Shaping an antibody against a bacterial MmcQ-like protein

The surface this antibody covered on a bacterial MmcQ-like protein was mostly helical, with acidic and basic side chains set among aromatic and aliphatic ones. Every structure and binding effect described here is a computed estimate, and none has been checked by experiment.

Target sequence: MNTQQAKDLCNSFPAAVEALHGPPSNILTYTVGGKHFAWFKTSEPEQWRFSFRATPERFLELTGMPGVKPARFMARYHWVTIVNVRAFPEDYLRELVQWSYERALASLSKTRQRALLAAIQA

Starting antibody Fv: VH: EVQLVESGGGLVQPGGSLRLSCAASGFTISDYAMHWVRQAPGKGLEWVASIDLNYGNTYYADSVKGRFTISADTSKNTAYLQMNSLRAEDTAVYYCARNLGKYFPLFYFYYWGQGTLVTVSS VL: DIQMTQSPSSLSASVGDRVTITCRASQSSYGSLAWYQQKPGKAPKLLIYSDSLLISGVPSRFSGSRSGTDFTLTISSLQPEDFATYYCQQSSSYPKYYVTFGQGTKVEIK

Structure prediction before any mutation:
């Protein structure tokens, strides 16, 4: 999957919101209900590196793979960074990003979860 | 309302072939992943095959790989399971299922049909 | 491949009881878990997905949780309509796509 396809994946989730942030972060973020589930770096030298949350167990496995690093400043929360999405297995990337989205959804209040779940299941 | 109706089950000899159909209404199958899940009499659930029409991918359980083929005809809004080289252990009720959401690549079987019985015996 | 070991295989309980069903994954590298309810002669019904997310219309007495490779379905106060067989289900796409169910837990009236 290329960078644009990974952006399309993030935007495909119900109620996903894309937002561009300038300095100092220089990131393109994806949220659901205000909770982050993925972002891209938008500036050099790390432009288009892709980050999302993993389980503690998957964090260890993923960061041992070529082209996968602990996310800067977010490693203790089990965020990982894919250096080049084109070099990463596509079906696995879809699974991992979906899981990150689902964890963001699960962190919302039960009232907000029920409202969004009704929209997803419609 | 969403509805799935399986057909094509019956009695067949070992080594025979059978084609199951899953007629969908209330949604467009090209927007979702479609699944086959089977249950042997008195036994648990076993995933058989999946097709993701958005991304054009097919997936099979090891127990059926090379023998079964999942497909769809979007003009008829119908999914199919072609079962070849049938064995006694393939005897089960075969359920068709739709995935929970349009762009959820992790498989959650939300809508189910009534099932169709396949009996493989000499 | 990840195996899901579901326990207990059956249990007897009374209306109003707290019921706990556990699934254990054989490996820690899998994704997320779903829970299904099935009544005799009927198709399964999805209750919970992604460990803890409740399907719309499922009563709030159902809850799911995860601790490492142990997943728990809890029914806080068992009702007459809850006597059924329950299955856990995982899916994973790496290194290949596969889906596995637990063996099932039959919840029977005491």
């Amino acid at each position: 999957m290329n960078t644009q396809q990974a952006k399309d994946l993030c935007n495909s989730f119900p109620a996903a919101v894309e937002a561009l942030h300038g300095p100092p972060s220089n990131i393109l973020t994806y949220t659901v209900g205000g909770k982050h589930f993925a972002w891209f770096k938008t500036s050099e030298p790390e432009q288009w590196r892709f980050s999302f949350r993993a389980t503690p167990e998957r964090f260890l496995e993923l960061t041992g793979m070529p082209g996968v690093k602990p996310a800067r400043f977010m490693a203790r929360y089990h965020w990982v960074t894919i250096v080049n999405v084109r070099a990463f297995p596509e079906d696995y990337l879809r699974e991992l990003v979906q899981w990150s989205y689902e964890r963001a959804l699960a962190s919302l209040s039960k009232t907000r979860q029920r409202a969004l779940l009704a929209a997803i299941q419609a | 309302e969403v509805q799935l109706v399986e057909s094509g089950g019956g009695l067949v000899q070992p080594g025979g072939s059978l084609r199951l159909s899953c007629a969908a209404s209330g949604f467009t199958i090209s927007d979702y992943a479609m699944h086959w899940v089977r249950q042997a009499p008195g036994k648990g659930l076993e995933w058989v095959a999946s097709i993701d029409l958005n991304y054009g991918n097919t997936y099979y359980a090891d127990s059926v790989k090379g023998r079964f083929t999942i497909s769809a005809d979007t003009s008829k809004n119908t999914a199919y399971l072609q079962m070849n080289s049938l064995r006694a252990e393939d005897t089960a009720v075969y359920y068709c299922a739709r995935n929970l959401g349009k762009y959820f690549p992790l498989f959650y079987f939300y809508y189910w049909g009534q099932g169709t019985l396949v009996t493989v015996s000499s | 491949d990840i195996q899901m070991t579901q326990s207990p295989s059956s249990l007897s309980a009374s209306v109003g009881d707290r019921v706990t069903i556990t699934c254990r994954a054989s490996q820690s590298s899998y994704g997320s878990l779903a829970w299904y309810q099935q009544k005799p002669g009927k198709a399964p019904k999805l209750l919970i997905y992604s460990d803890s997310l409740l399907i719309s219309g499922v009563p709030s007495r159902f809850s799911g949780s995860r601790s490492g490779t142990d997943f728990t379905l809890t029914i806080s106060s068992l009702q007459p309509e809850d006597f059924a067989t329950y299955y856990c289900q995982q899916s994973s796409s790496y290194p290949k796509y596969y889906v596995t169910f637990g063996q099932g837990t039959k919840v029977e009236i005491k």

Antibody residues are marked HC (heavy chain) or LC (light chain) and numbered sequentially along each chain, and unmarked residues belong to the target. At the start, HC CDR3 lay across R94, E95, Q98 and E102, while the LC loops reached E57, D91 and R103. In each round, a script made substitutions in the template, meaning the best design so far.

Per the model, the opening round's HC F104L + HC L106T + LC S29I + LC S93R probably impaired recognition severely. HC F104 had nestled among F13, P14, Q98, Y101 and I120, and LC S93 had hydrogen-bonded to D91 and E95. The variant could not be placed reliably, so its contacts were unknown and no single substitution could be blamed.

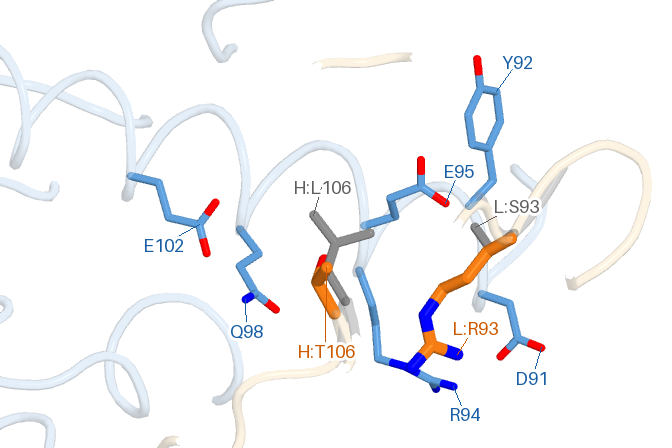
LC S93R and HC L106T near D91, E95 and Q98, with old side chains in gray, new ones in orange and target residues in blue. Here and below, any dashes link polar atoms that lie close in one sampled model; the text goes by what most predictions agree on, which may be fewer bonds.

The HC L106S + HC Y108K + HC Y110H + LC S28N variant showed much poorer predicted binding. It shortened the leucine lying against E95 and Q98 and replaced the tyrosines that met E102 and Q121. Lysine might seem a natural partner for E102, but with no dependable structure, that pairing could not be judged.

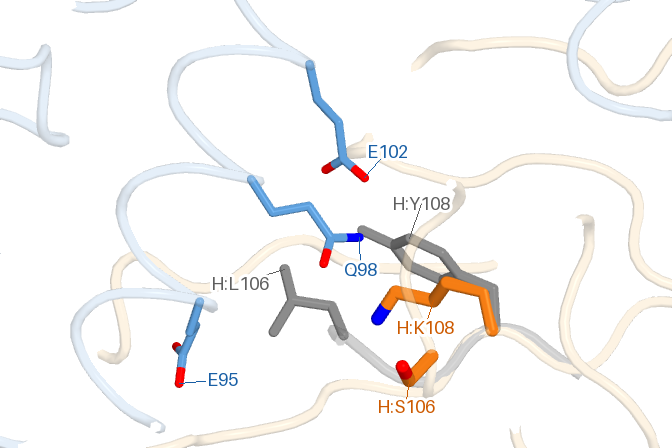
HC L106S and HC Y108K near E95, Q98 and E102, laid onto the template's pose.

Against the target, HC P105A was predicted to perform better than the template. The proline had rested against R94 and Q98. Alanine kept the R94 contact and added a backbone hydrogen bond to Q98, plausibly because it has the amide hydrogen that proline lacks. Although HC F104 lost touch with Y101, this variant became the template.

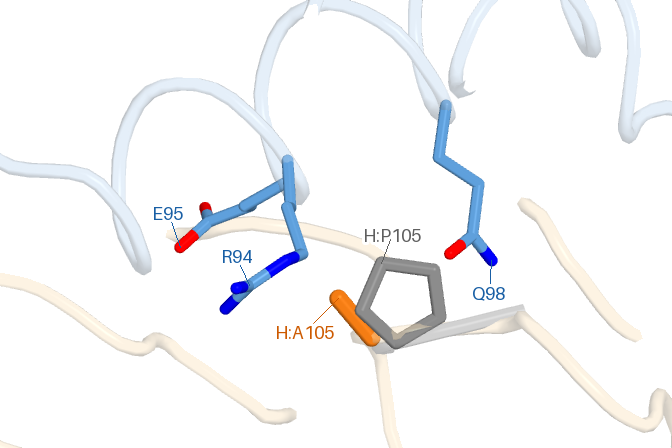
HC P105A beside R94, E95 and Q98.

Next came HC Y59F + LC Y30F + LC Y49K + LC S50L, and predicted binding was greatly diminished. HC Y59 had hydrogen-bonded to D91, and LC S50 to E102 and R103, while the two LC tyrosines only grazed the target. Removing those hydroxyls may have mattered, but the modelled placement was too uncertain to tell.

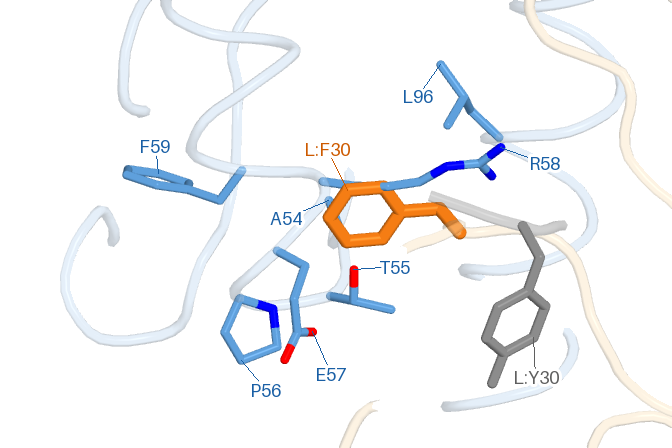
LC Y30F near T55, E57 and R58, laid onto the template's pose.

By the model's estimate, LC S50Y alone probably weakened recognition sharply. The tyrosine spread over W99, E102, R103 and A106, but the serine's hydrogen bonds vanished, as did the neighboring salt bridge from LC D51 to R103. Broader contact apparently could not replace a close polar fit between these charged residues.

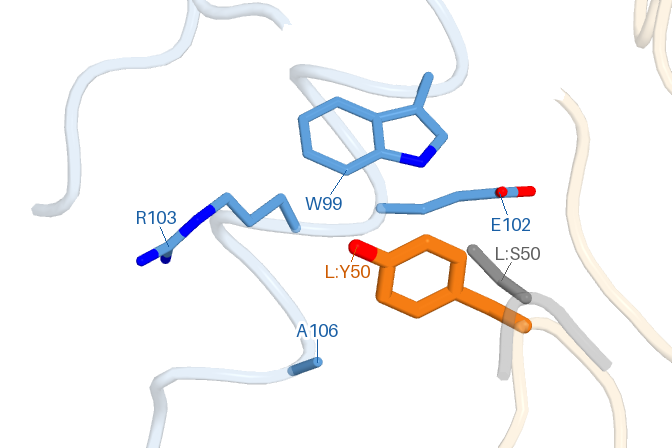
LC S50Y among W99, E102, R103 and A106.

The HC L100A + LC S28G + LC S29F + LC S93N variant showed far poorer binding in the prediction. HC L100 and LC S29 had no consistent contacts in this template, whereas LC S28 touched E57 and LC S93 bonded to D91 and E95. Asparagine can also form hydrogen bonds, but no trustworthy structure emerged to show whether it did.

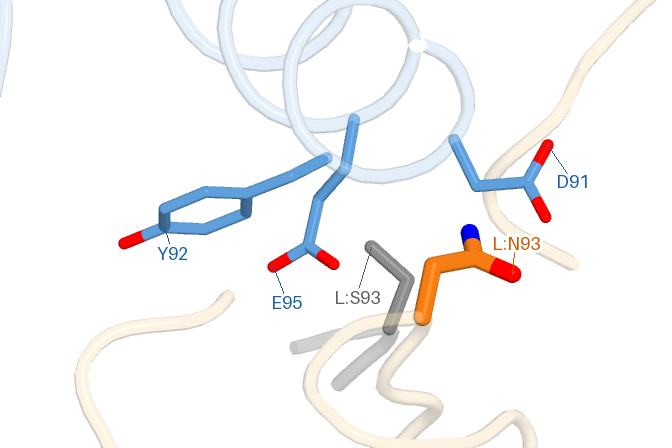
LC S93N near D91, Y92 and E95.

HC L106I was expected to outperform the template. Isoleucine preserved the contacts with E95 and Q98, including the backbone hydrogen bond, and also reached W99, so its earlier branch point seemed to suit this stretch of helix. Elsewhere, HC Y32 gained a hydrogen bond to the A122 backbone and LC G31 gained one to W99, while LC D51 lost its salt bridge. The isoleucine was carried forward.

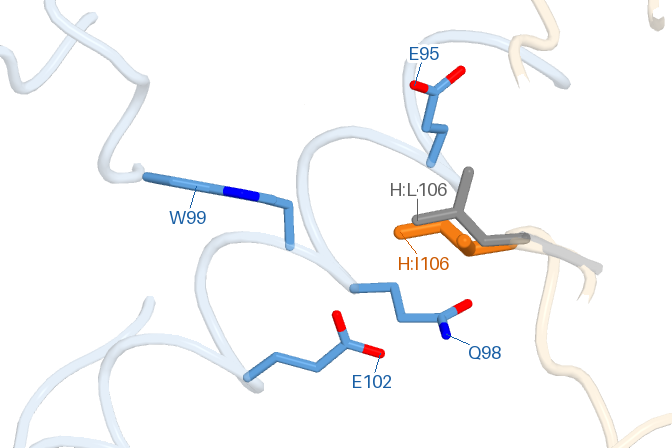
HC L106I beside E95, Q98, W99 and E102.

With HC Y103A + LC Y30A + LC D51E + LC I55N, predicted binding was enhanced. LC D51 had only brushed R103, but the longer glutamate formed a salt bridge with it and both touched and hydrogen-bonded to W99. LC N55 replaced a nonpolar contact with Q121 by a hydrogen bond. HC A103 gave up the contact with S12, and LC A30 stayed marginal, like the tyrosine before it. The new polar pairings offered a plausible explanation, though none was tested alone. All four substitutions entered the template.

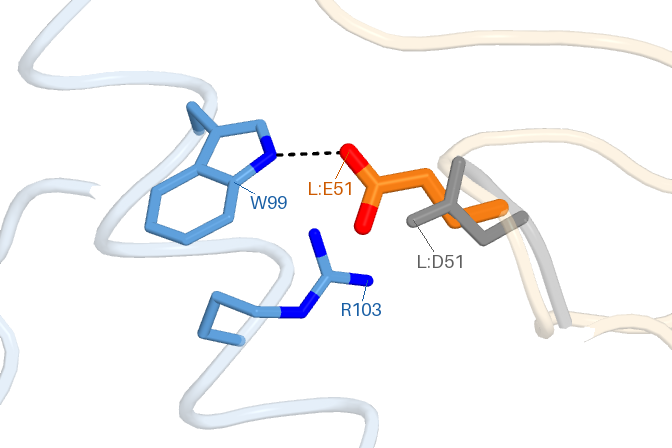
LC D51E beside W99 and R103.

According to the model, HC I106S + LC S50G + LC N55L + LC S91R probably impaired recognition. HC S106 and LC G50 kept their backbone hydrogen bonds, to Q98 and R103 respectively, but lost their side-chain contacts. LC L55 could not hydrogen-bond to Q121, and LC R91 leaned against E95 without forming a salt bridge. The losses seemingly outweighed gains such as a bond from LC S32 to E102.

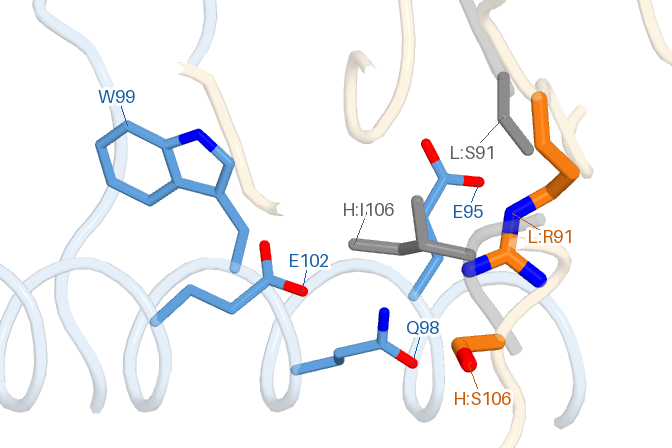
HC I106S and LC S91R near E95, Q98, W99 and E102.

The LC S50M variant showed much weaker modelled binding. Methionine still touched E102 but made none of the serine's hydrogen bonds, and HC Y32 and HC R98 lost their hold on the Q121 backbone. Like tyrosine, this flexible side chain failed to stand in for serine, suggesting that the site favored something small and polar.

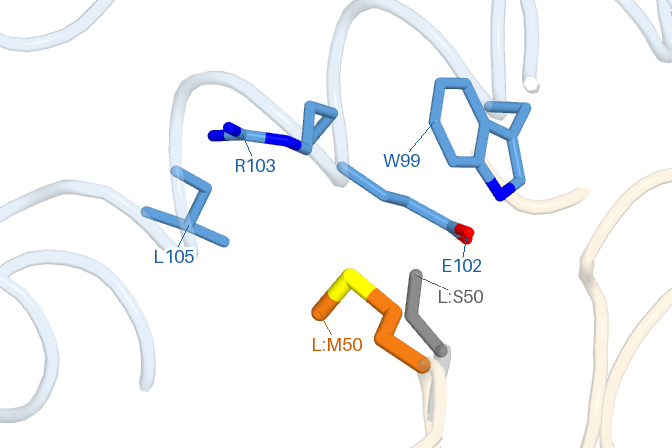
LC S50M near W99, E102, R103 and L105.

Against the target, HC Y59K + HC R98N + HC K102Y + LC S93L was predicted to fall far below the template. HC K102 had been peripheral, but the other replaced residues had supplied hydrogen bonds to D91, E95 and the Q121 backbone. Leucine's side chain cannot make such bonds, though the lack of a credible structure left the cause open.

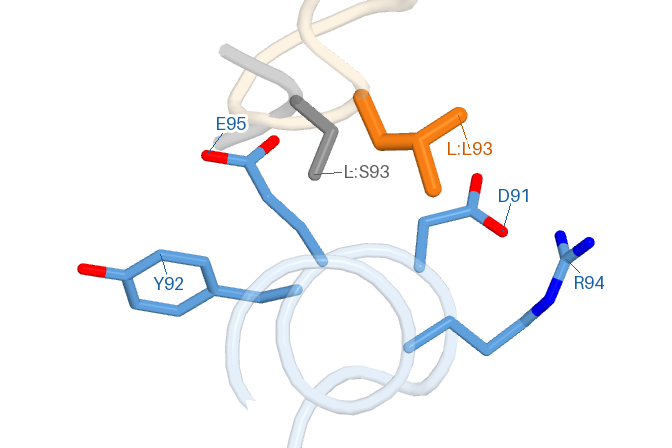
LC S93L near D91, Y92, R94 and E95.

For HC Y55R + HC N57D + HC Y108S + LC G31R, computed binding was heavily diminished. HC R55 gained a salt bridge to D91 but gave up the tyrosine's packing and hydrogen bond with R94. HC D57 made no lasting contact, HC S108 lost E102, and LC R31 brought a positive charge close to R58. Lost tyrosine contacts and charge repulsion may both have contributed.

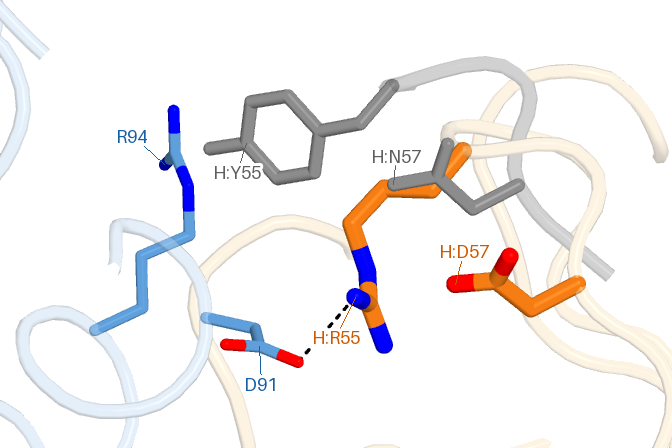
HC Y55R and HC N57D near D91 and R94.

Per the model, HC L100Q probably reduced recognition. In this template the leucine lay against L117 and I120, whereas glutamine found no stable partner. HC Y32 and HC R98 also lost their hydrogen bonds to the target's C-terminal backbone. A polar amide was presumably a poor match for this hydrophobic patch.

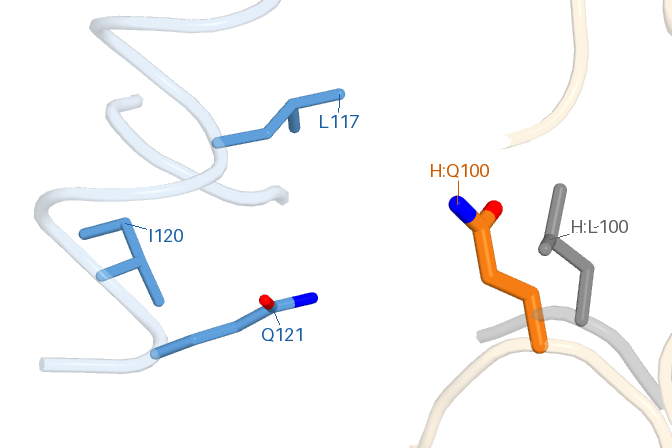
HC L100Q near L117, I120 and Q121.

The LC G31L variant showed poorer predicted binding. Glycine had only skimmed R58 and E95, while leucine settled against E95 and W99 and made a backbone hydrogen bond to W99. HC Y32 lost its bond to Q121, but the contacts did not clearly explain the decline.

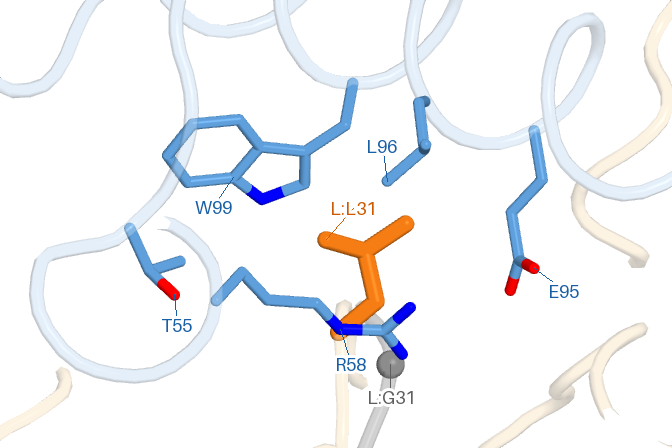
LC G31L near R58, E95 and W99.

The best design overall therefore carried HC Y103A + HC P105A + HC L106I + LC Y30A + LC D51E + LC I55N. Its interface was modelled with confidence, and its predicted binding was far better than that of the starting antibody.

Final antibody Fv: VH: EVQLVESGGGLVQPGGSLRLSCAASGFTISDYAMHWVRQAPGKGLEWVASIDLNYGNTYYADSVKGRFTISADTSKNTAYLQMNSLRAEDTAVYYCARNLGKAFAIFYFYYWGQGTLVTVSS VL: DIQMTQSPSSLSASVGDRVTITCRASQSSAGSLAWYQQKPGKAPKLLIYSESLLNSGVPSRFSGSRSGTDFTLTISSLQPEDFATYYCQQSSSYPKYYVTFGQGTKVEIK

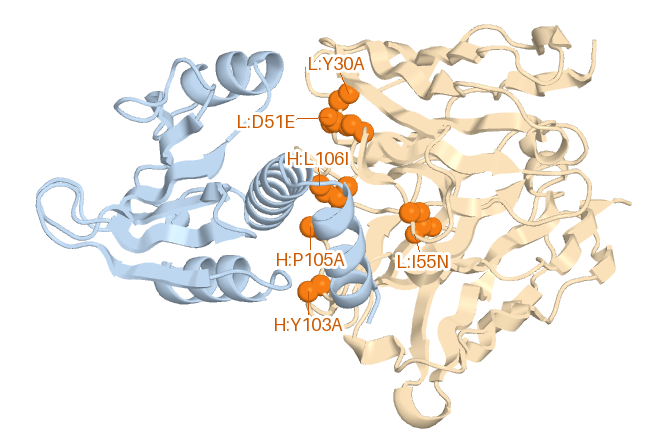
The final complex, with the target in pale blue, the antibody in pale orange and side chains that differ from the start as orange spheres.

For this target, the predictions favored nonpolar side chains along HC CDR3: alanine at HC 105, with its backbone free to bond to Q98, isoleucine at HC 106 against E95, Q98 and W99, and leucine at HC 100 against L117 and I120. Around E102 and R103 they favored a small hydroxyl at LC 50. Glutamate at LC 51 and asparagine at LC 55 fitted R103 and Q121, although their support came only as part of a group.

The preferred design also kept HC F104 against F13 and I120, LC S93 at D91 and E95, and tyrosines at HC 55, HC 59 and HC 108 facing R94, D91 and E102. These were only ever replaced in combinations, so their individual importance remained uncertain. The predictions argued against bulk at LC 50 or LC 31, a polar side chain at HC 100 and, more tentatively, positive charge beside R58.